# Shaping a minibinder for a HicB antitoxin

The target is a HicB family antitoxin from a type II toxin-antitoxin system of Phyllobacterium, and the sequence used here may cover just one domain.

Target sequence: MATKHETLPRFEIRPLTEEEGSGYLVEFPDYPGCIADGETPEAALREGRDALKSYIETLKELGRAVPEVGEVYGGQWRQRVPRSLHAALARRADREGVSLNMLATALLAEGLGRKATSD

Starting 72-residue minibinder: SLLDIVRDNVKVFEEDGYDVYQVPVPSQPESGDYQLALRKYLRRKGVELKEGTRIRLVAEDGEPVVEVRVPR

Predicted complex (target, then binder):
């Protein structure tokens, strides 16, 4: 039987204020208005998983759009490049005293920020 | 205030061993603020929000509703 990773969307936990009661509140920023609470942070997260399910089911029942927050941009991908480009990047990174990853990040960011077209 | 809106619109009933408190909300993004306001309201009324208390956004008669379920 295949085992799936159990994941939650990003979440934030804080203590409840005295006026709100005791315990901890979990919020899901990608699902506006979805919150839950529990006596401990762990309990709040368990309730949060259930609350998120209810939130999504409620939106579907009401015919409303469910936030699409499952695009996974984890900051990592595998890129194949020509051997000559790889060598050039490695040599420049060495000259500049930075990692190849750091140099590539800087070049990509520069390229994304610079418009060569008339947009 | 939001607390006044909760006071004036809260529905209360018992279900499956829970005291259930519901307040309609204008839209789901606001449900968090409404849920917290409902918690404040209940505490001011002396309702103990004990372990097992559950907060949810639910649909009731085709409308979004925040719900707090307090174990009896």

The site centers on a target strand carrying I35, A36 and D37, with G33 in the loop just before it. It extends to two helical patches, one presenting the acidic E19 and E20, the other running from acidic E47 and D50 to Y55, T58, L59 and L62. The binder meets this surface mainly with its second helix and third strand.

Every structure and binding outcome here is predicted, and none has been measured. Each design is compared with the best so far, called the parent sequence.

## The helix beside the acidic patch

Binder R43, in helix 2, rests against target G21. How does R43→H change binding? Predicted binding stays about the same, and the parent sequence is kept. The histidine touches target E19 as well as G21, while small gains and losses elsewhere may offset each other.

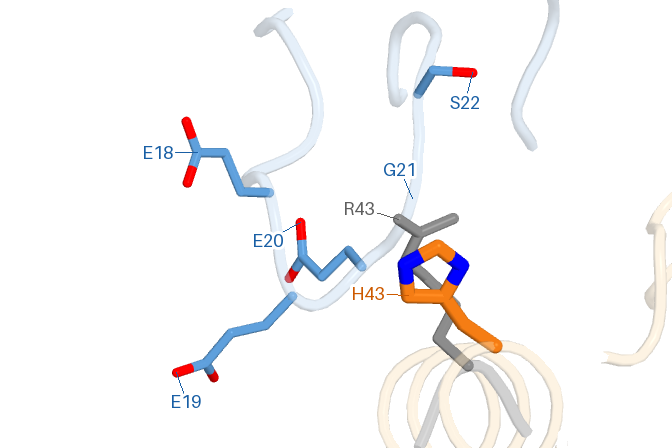
R43→H near target E19, E20 and G21, with the old side chain in gray, the new one in orange and target residues in blue. Here and below, any dashes link polar atoms that lie close in one sampled model; a bond that most other predictions lack is treated as absent in the text.

One turn earlier, binder R39 forms a salt bridge with target D37 and a hydrogen bond to the backbone of target E20. Would R39→N together with R43→S strengthen the grip? No, the modelled grip weakens. N39 only grazes target D37, and S43 finds no steady partner. Losing R39 is the likelier cause, since asparagine has neither its charge nor its reach, but the substitutions are not separated.

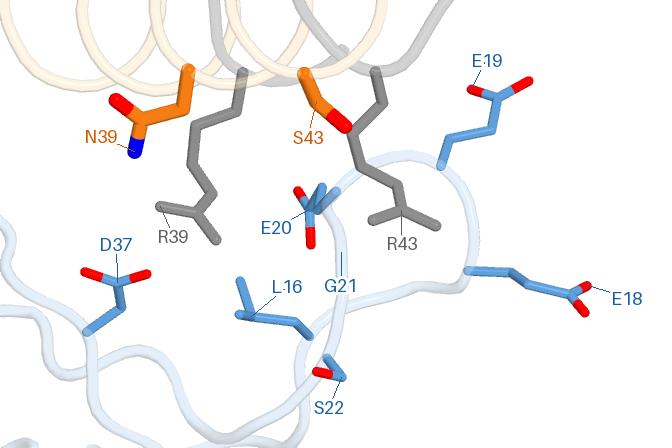
R39→N and R43→S with target E19, E20, G21 and D37.

How would R43→Q, again replacing the arginine against target G21, change the interaction? It likely wouldn't, according to the prediction, so R43 stays. The glutamine just brushes target E20, and binder L36 loses contact with target L25. With histidine also tolerated, a full positive charge seems optional here.

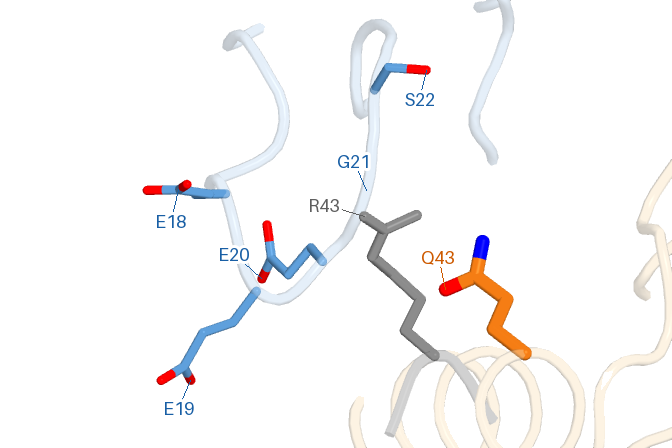
R43→Q beside target residues E18 through S22.

## Around the target's L59 and L62

Binder I55, in strand 3, lightly touches target D37, while P64, in strand 4, sits against target L62. What do I55→L and P64→A do to binding? They boost predicted binding, and both enter the parent sequence. The contacts don't explain why: L55 still only skims target D37, and A64 makes faint contact with target L62 and R64. Either substitution could be responsible.

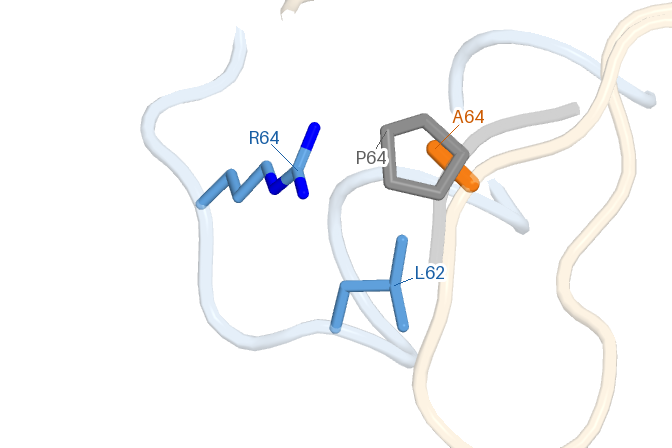
P64→A with target L62 and R64.

Binder Q28, in helix 2, lies against target Y55 and L59, and E63, in strand 4, grazes target L62. Would Q28→P with E63→R tighten the hold? No, predicted binding falls sharply. The binder cannot be placed on the target with confidence, so there are no new contacts to interpret or to assign blame from.

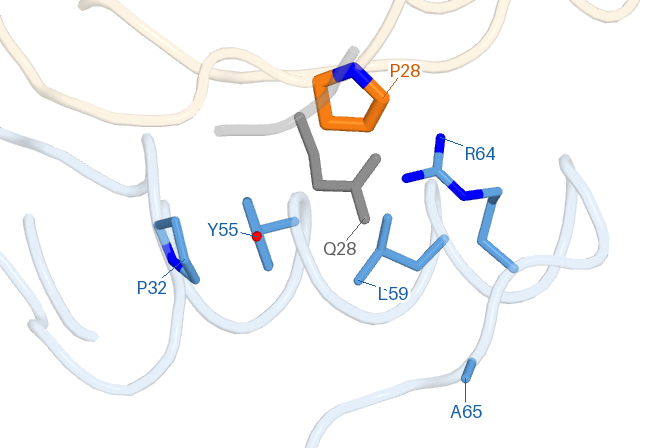
Q28→P with target P32, Y55, L59 and R64.

How would E63→R alone, at that glancing contact with target L62, change the interaction? It is predicted to weaken it, though less than the pair does. R63 remains at the fringe of target L62, and binder R56 loses its contact with target A51. The charge reversal may act indirectly, perhaps by disturbing the binder's strands.

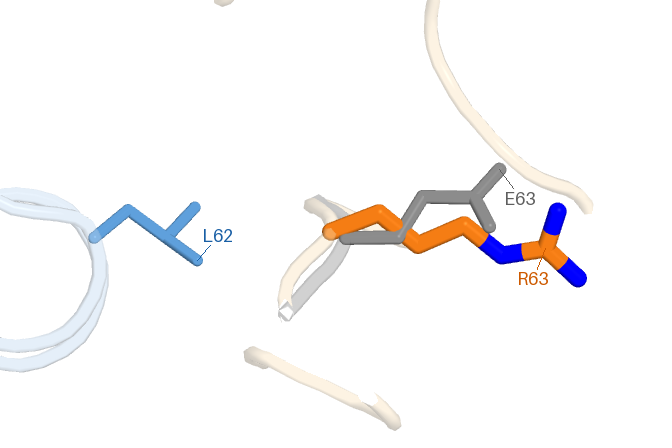
E63→R next to target L62.

## Along the third strand

Binder V58 makes only slight contact with target S54 and T58. How does V58→A affect binding? It erodes predicted binding severely. The alanine still skims target T58, and binder R56 again parts from target A51. Valine favors strands and offers more hydrophobic bulk than alanine, so it may support the binder's own structure beside L57, which hydrogen-bonds to the target.

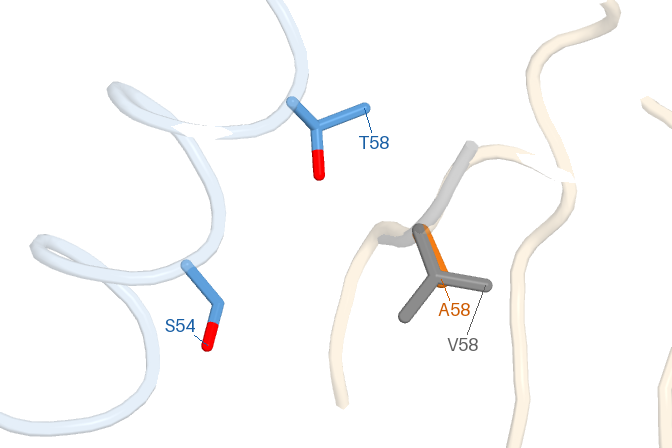
V58→A with target S54 and T58.

Binder L55 sits just within reach of target D37. Would L55→D improve the grip? No, the computed grip is far weaker. The new aspartate puts a negative charge close to that of target D37. Repulsion is a plausible cause, perhaps compounded by the loss of a hydrophobic side chain.

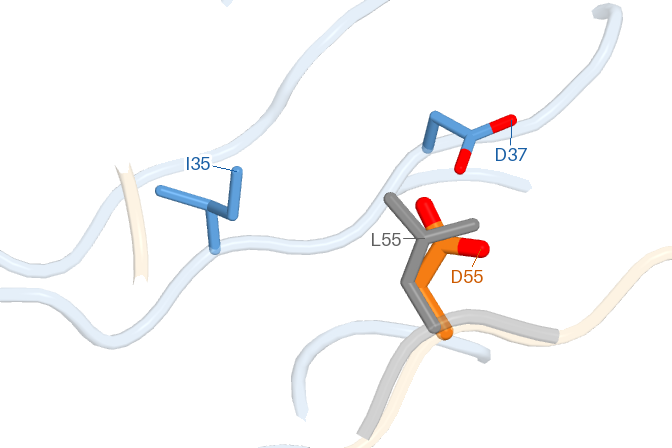
L55→D with target I35 and D37.

## Around the target's G33 and I35

Binder G32, in helix 2, shares a backbone-to-backbone hydrogen bond with target G33, and the binder's loop residue E51 lies near the similarly charged target E39. How would G32→I with E51→D change the interaction? In the model, they greatly weaken it. I32 presses against target G33 and I35, but the hydrogen bond is gone, while D51 retains the unfavorable charge pairing. A bulky side chain may hold the backbones apart, although its effect is not isolated.

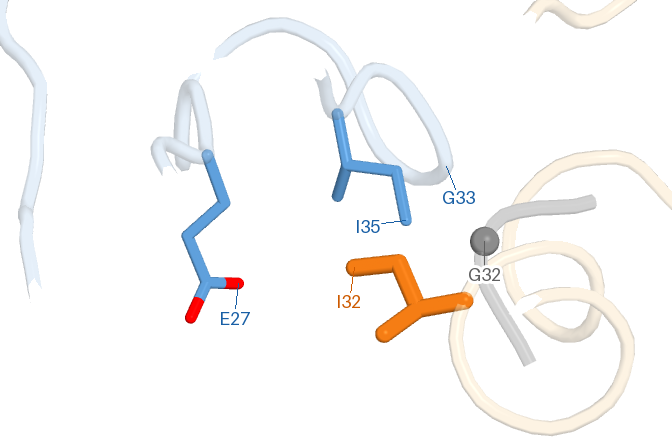
G32→I with target E27, G33 and I35.

Binder Q35, also in helix 2, leans on target I35. What does Q35→L do to binding? It raises predicted binding and joins the parent sequence. The leucine keeps the same partner, and its hydrocarbon side chain probably suits isoleucine better than a polar amide does. Binder L55 also settles against target I35 and D37, and binder E51 against target E39, while binder R43 leaves target G21.

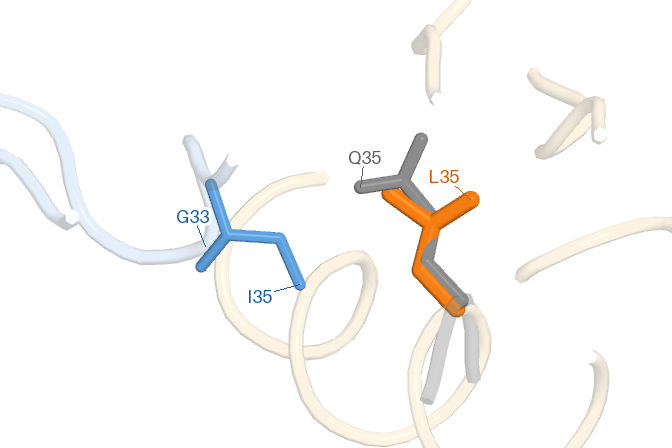
Binder Q35→L with target G33 and I35.

Would G32→N and E51→Y, replacing the glycine bonded to target G33 and the glutamate against target E39, strengthen the hold? No, the predicted hold weakens. N32 hydrogen-bonds to the backbone of target G33 and touches target I35, while Y51 meets target E39 without repulsion. However, binder S31 loses its own hydrogen bond to target G33. Crowding at position 32 may outweigh the relief of charge, though the tyrosine could carry a cost too.

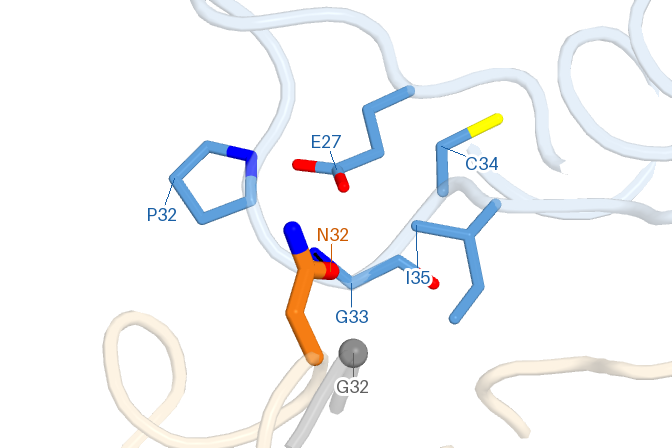
G32→N with target P32, G33, C34 and I35.

Binder L55 now contacts target I35 and D37, while E63 still grazes target L62. How would L55→I with E63→L alter the interaction? They are expected to weaken it. I55 contacts target I35 and A36, and L63 hardly engages target L62. Helix 2 even gains contacts, including binder P29 with target P32, so the contacts offer no clear explanation.

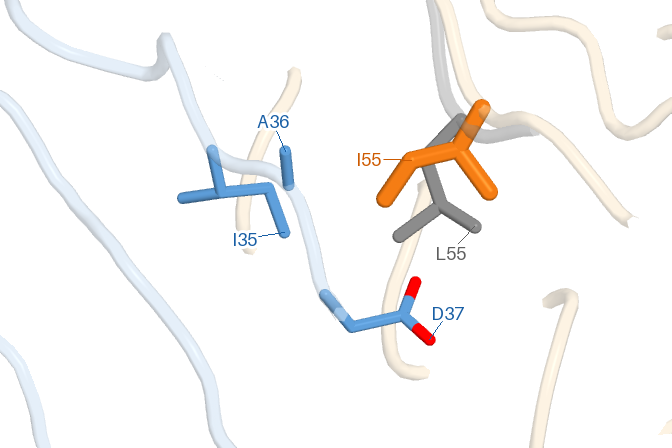
L55→I with target I35, A36 and D37.

Binder S31 hydrogen-bonds to the backbone of target G33. How does binding respond when S31→A accompanies the same L55→I? Predicted binding declines. A31 touches target G33 but has no hydroxyl to bond with, and I55 again meets target I35 and A36. The lost bond may matter. Two setbacks sharing L55→I also suggest a preference for leucine, though neither isolates it.

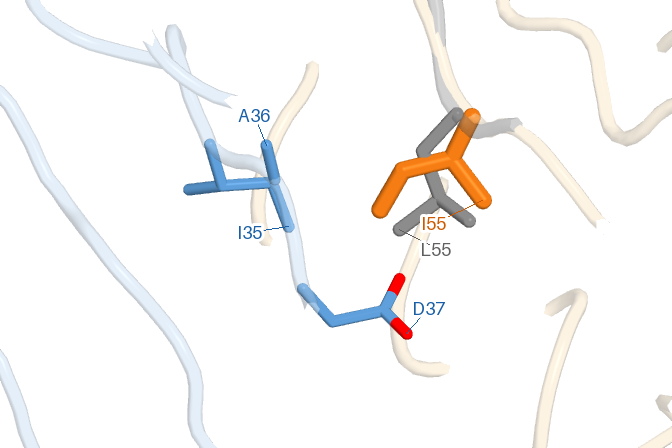
L55→I, from the design that also carries S31→A, beside target I35, A36 and D37.

Would S31→N and V58→T, replacing that bonded serine and the valine skimming target S54 and T58, give a firmer grip? No, the modelled grip is much weaker. N31 touches target G33 without the hydrogen bond, binder T58 just reaches target T58, and binder Q28 loses its packing against target Y55. Asparagine may fit poorly in the serine's place, and threonine may be too polar for the valine's.

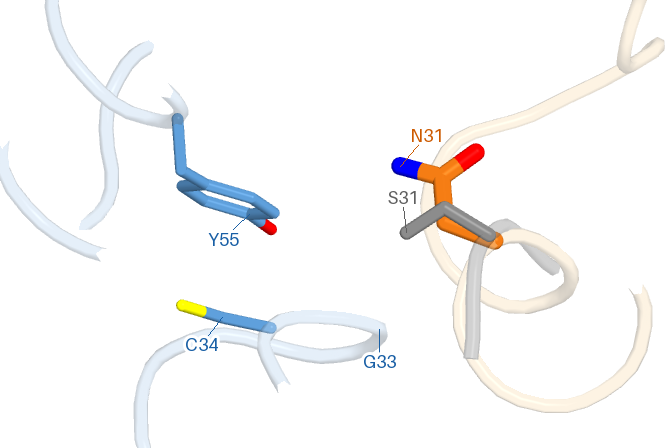
S31→N with target G33, C34 and Y55.

Binder G32 holds its backbone bond to target G33, and A64 lies at the edge of target L62 and R64. How would G32→M with A64→N change the interaction? The prediction is a large loss, with no reliable placement of the binder. Crowding at position 32 would fit the isoleucine and asparagine designs too, but each includes a second substitution.

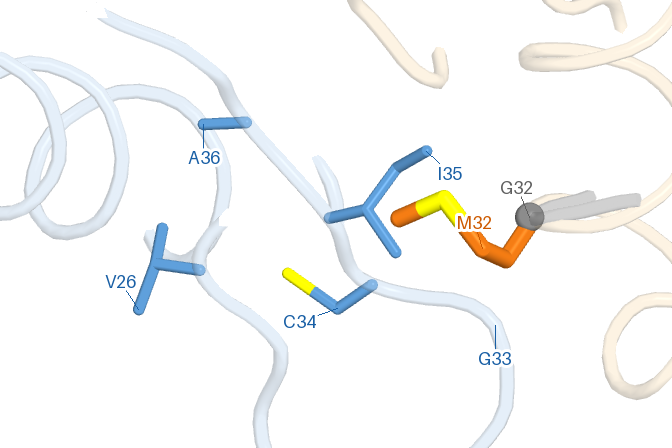
G32→M, laid onto the parent sequence's pose, with target V26, G33, C34 and I35.

## Against the target's long helix

Binder Q28 contacts target Y55 and L59 and, in the current parent sequence, hydrogen-bonds to target R64. How does Q28→P alone change binding? It boosts predicted binding and is carried forward. Proline gives up the hydrogen bond but keeps both hydrophobic partners, and binder R54 gains salt bridges to target E47 and D50 as binder R56 releases E47. The rigid, nonpolar ring may suit this patch and the early part of a helix. Its earlier poor showing came with E63→R and without Q35→L, so context appears to matter.

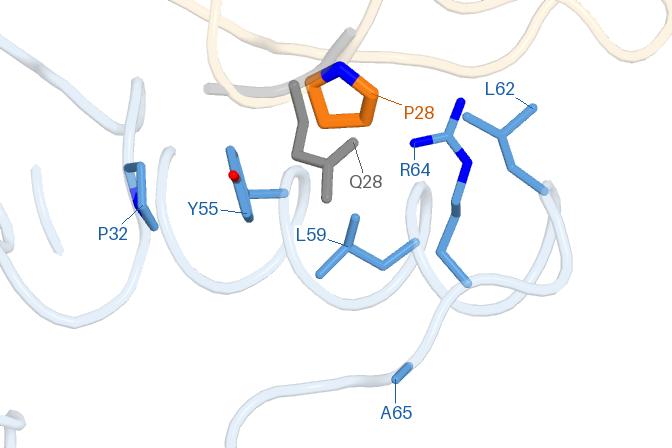
Q28→P with target Y55, L59, L62 and R64.

Binder R43 now bonds to the backbone of target E19 and touches E20, while A59, in strand 3, nestles against target E61 and L62. Would R43→Q with A59→K strengthen the grip? No, the predicted grip weakens. Q43 bonds to the backbone of target E20, and K59 keeps alanine's partners while bonding to the backbone of target E61, so the contacts don't explain the loss. Since R43→Q was tolerated in an earlier parent sequence, suspicion falls tentatively on the bulkier lysine.

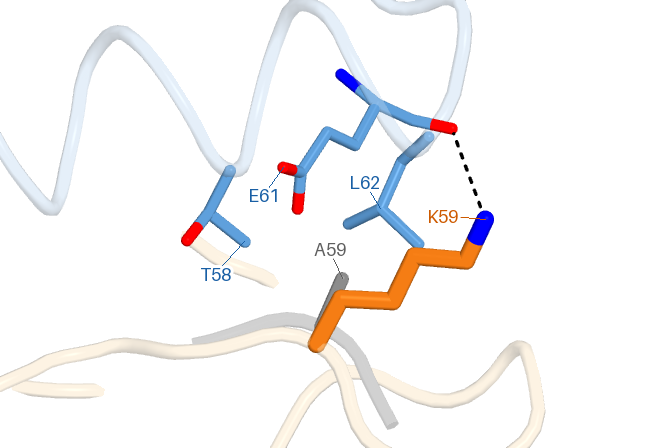
A59→K with target T58, E61 and L62.

## The whole interface

The best design carries Q28→P, Q35→L, I55→L and P64→A. It is predicted to bind far better than the starting design, with a confidently modelled interface.

Final sequence: SLLDIVRDNVKVFEEDGYDVYQVPVPSPPESGDYLLALRKYLRRKGVELKEGTRLRLVAEDGEAVVEVRVPR

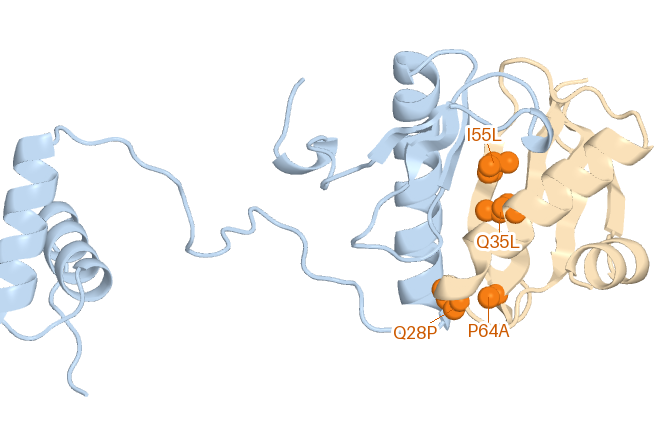
The final complex, with the target in pale blue, the binder in pale orange and side chains that differ from the start as orange spheres.

The predictions favor nonpolar side chains over the target's hydrophobic patches. Binder L35, L36 and L55 gather around target I35, while P28 meets target Y55 and L59. Binder L57 lies against target Y55 and T58 and adds backbone hydrogen bonds to target S54 and T58, and a small A59 fits beside target E61 and L62. Of these choices, L35 and P28 have the most direct support, each having helped as a single substitution.

Around that center, they favor a close approach to target G33, through serine at binder position 31 and glycine at 32, and positive charges facing the target's acids. Binder R39 pairs with target D37, K40 with target E19, R54 with target E47 and D50, and R56 with target D50. Binder position 43 is more forgiving, accepting histidine or glutamine in the starting design.

The predictions argue against an acid at binder position 55, alanine in place of V58 and arginine in place of E63, even though the last two positions scarcely touch the target. With less certainty, because the evidence comes from paired substitutions, they also argue against enlarging G32 or A59, replacing S31 or shortening R39.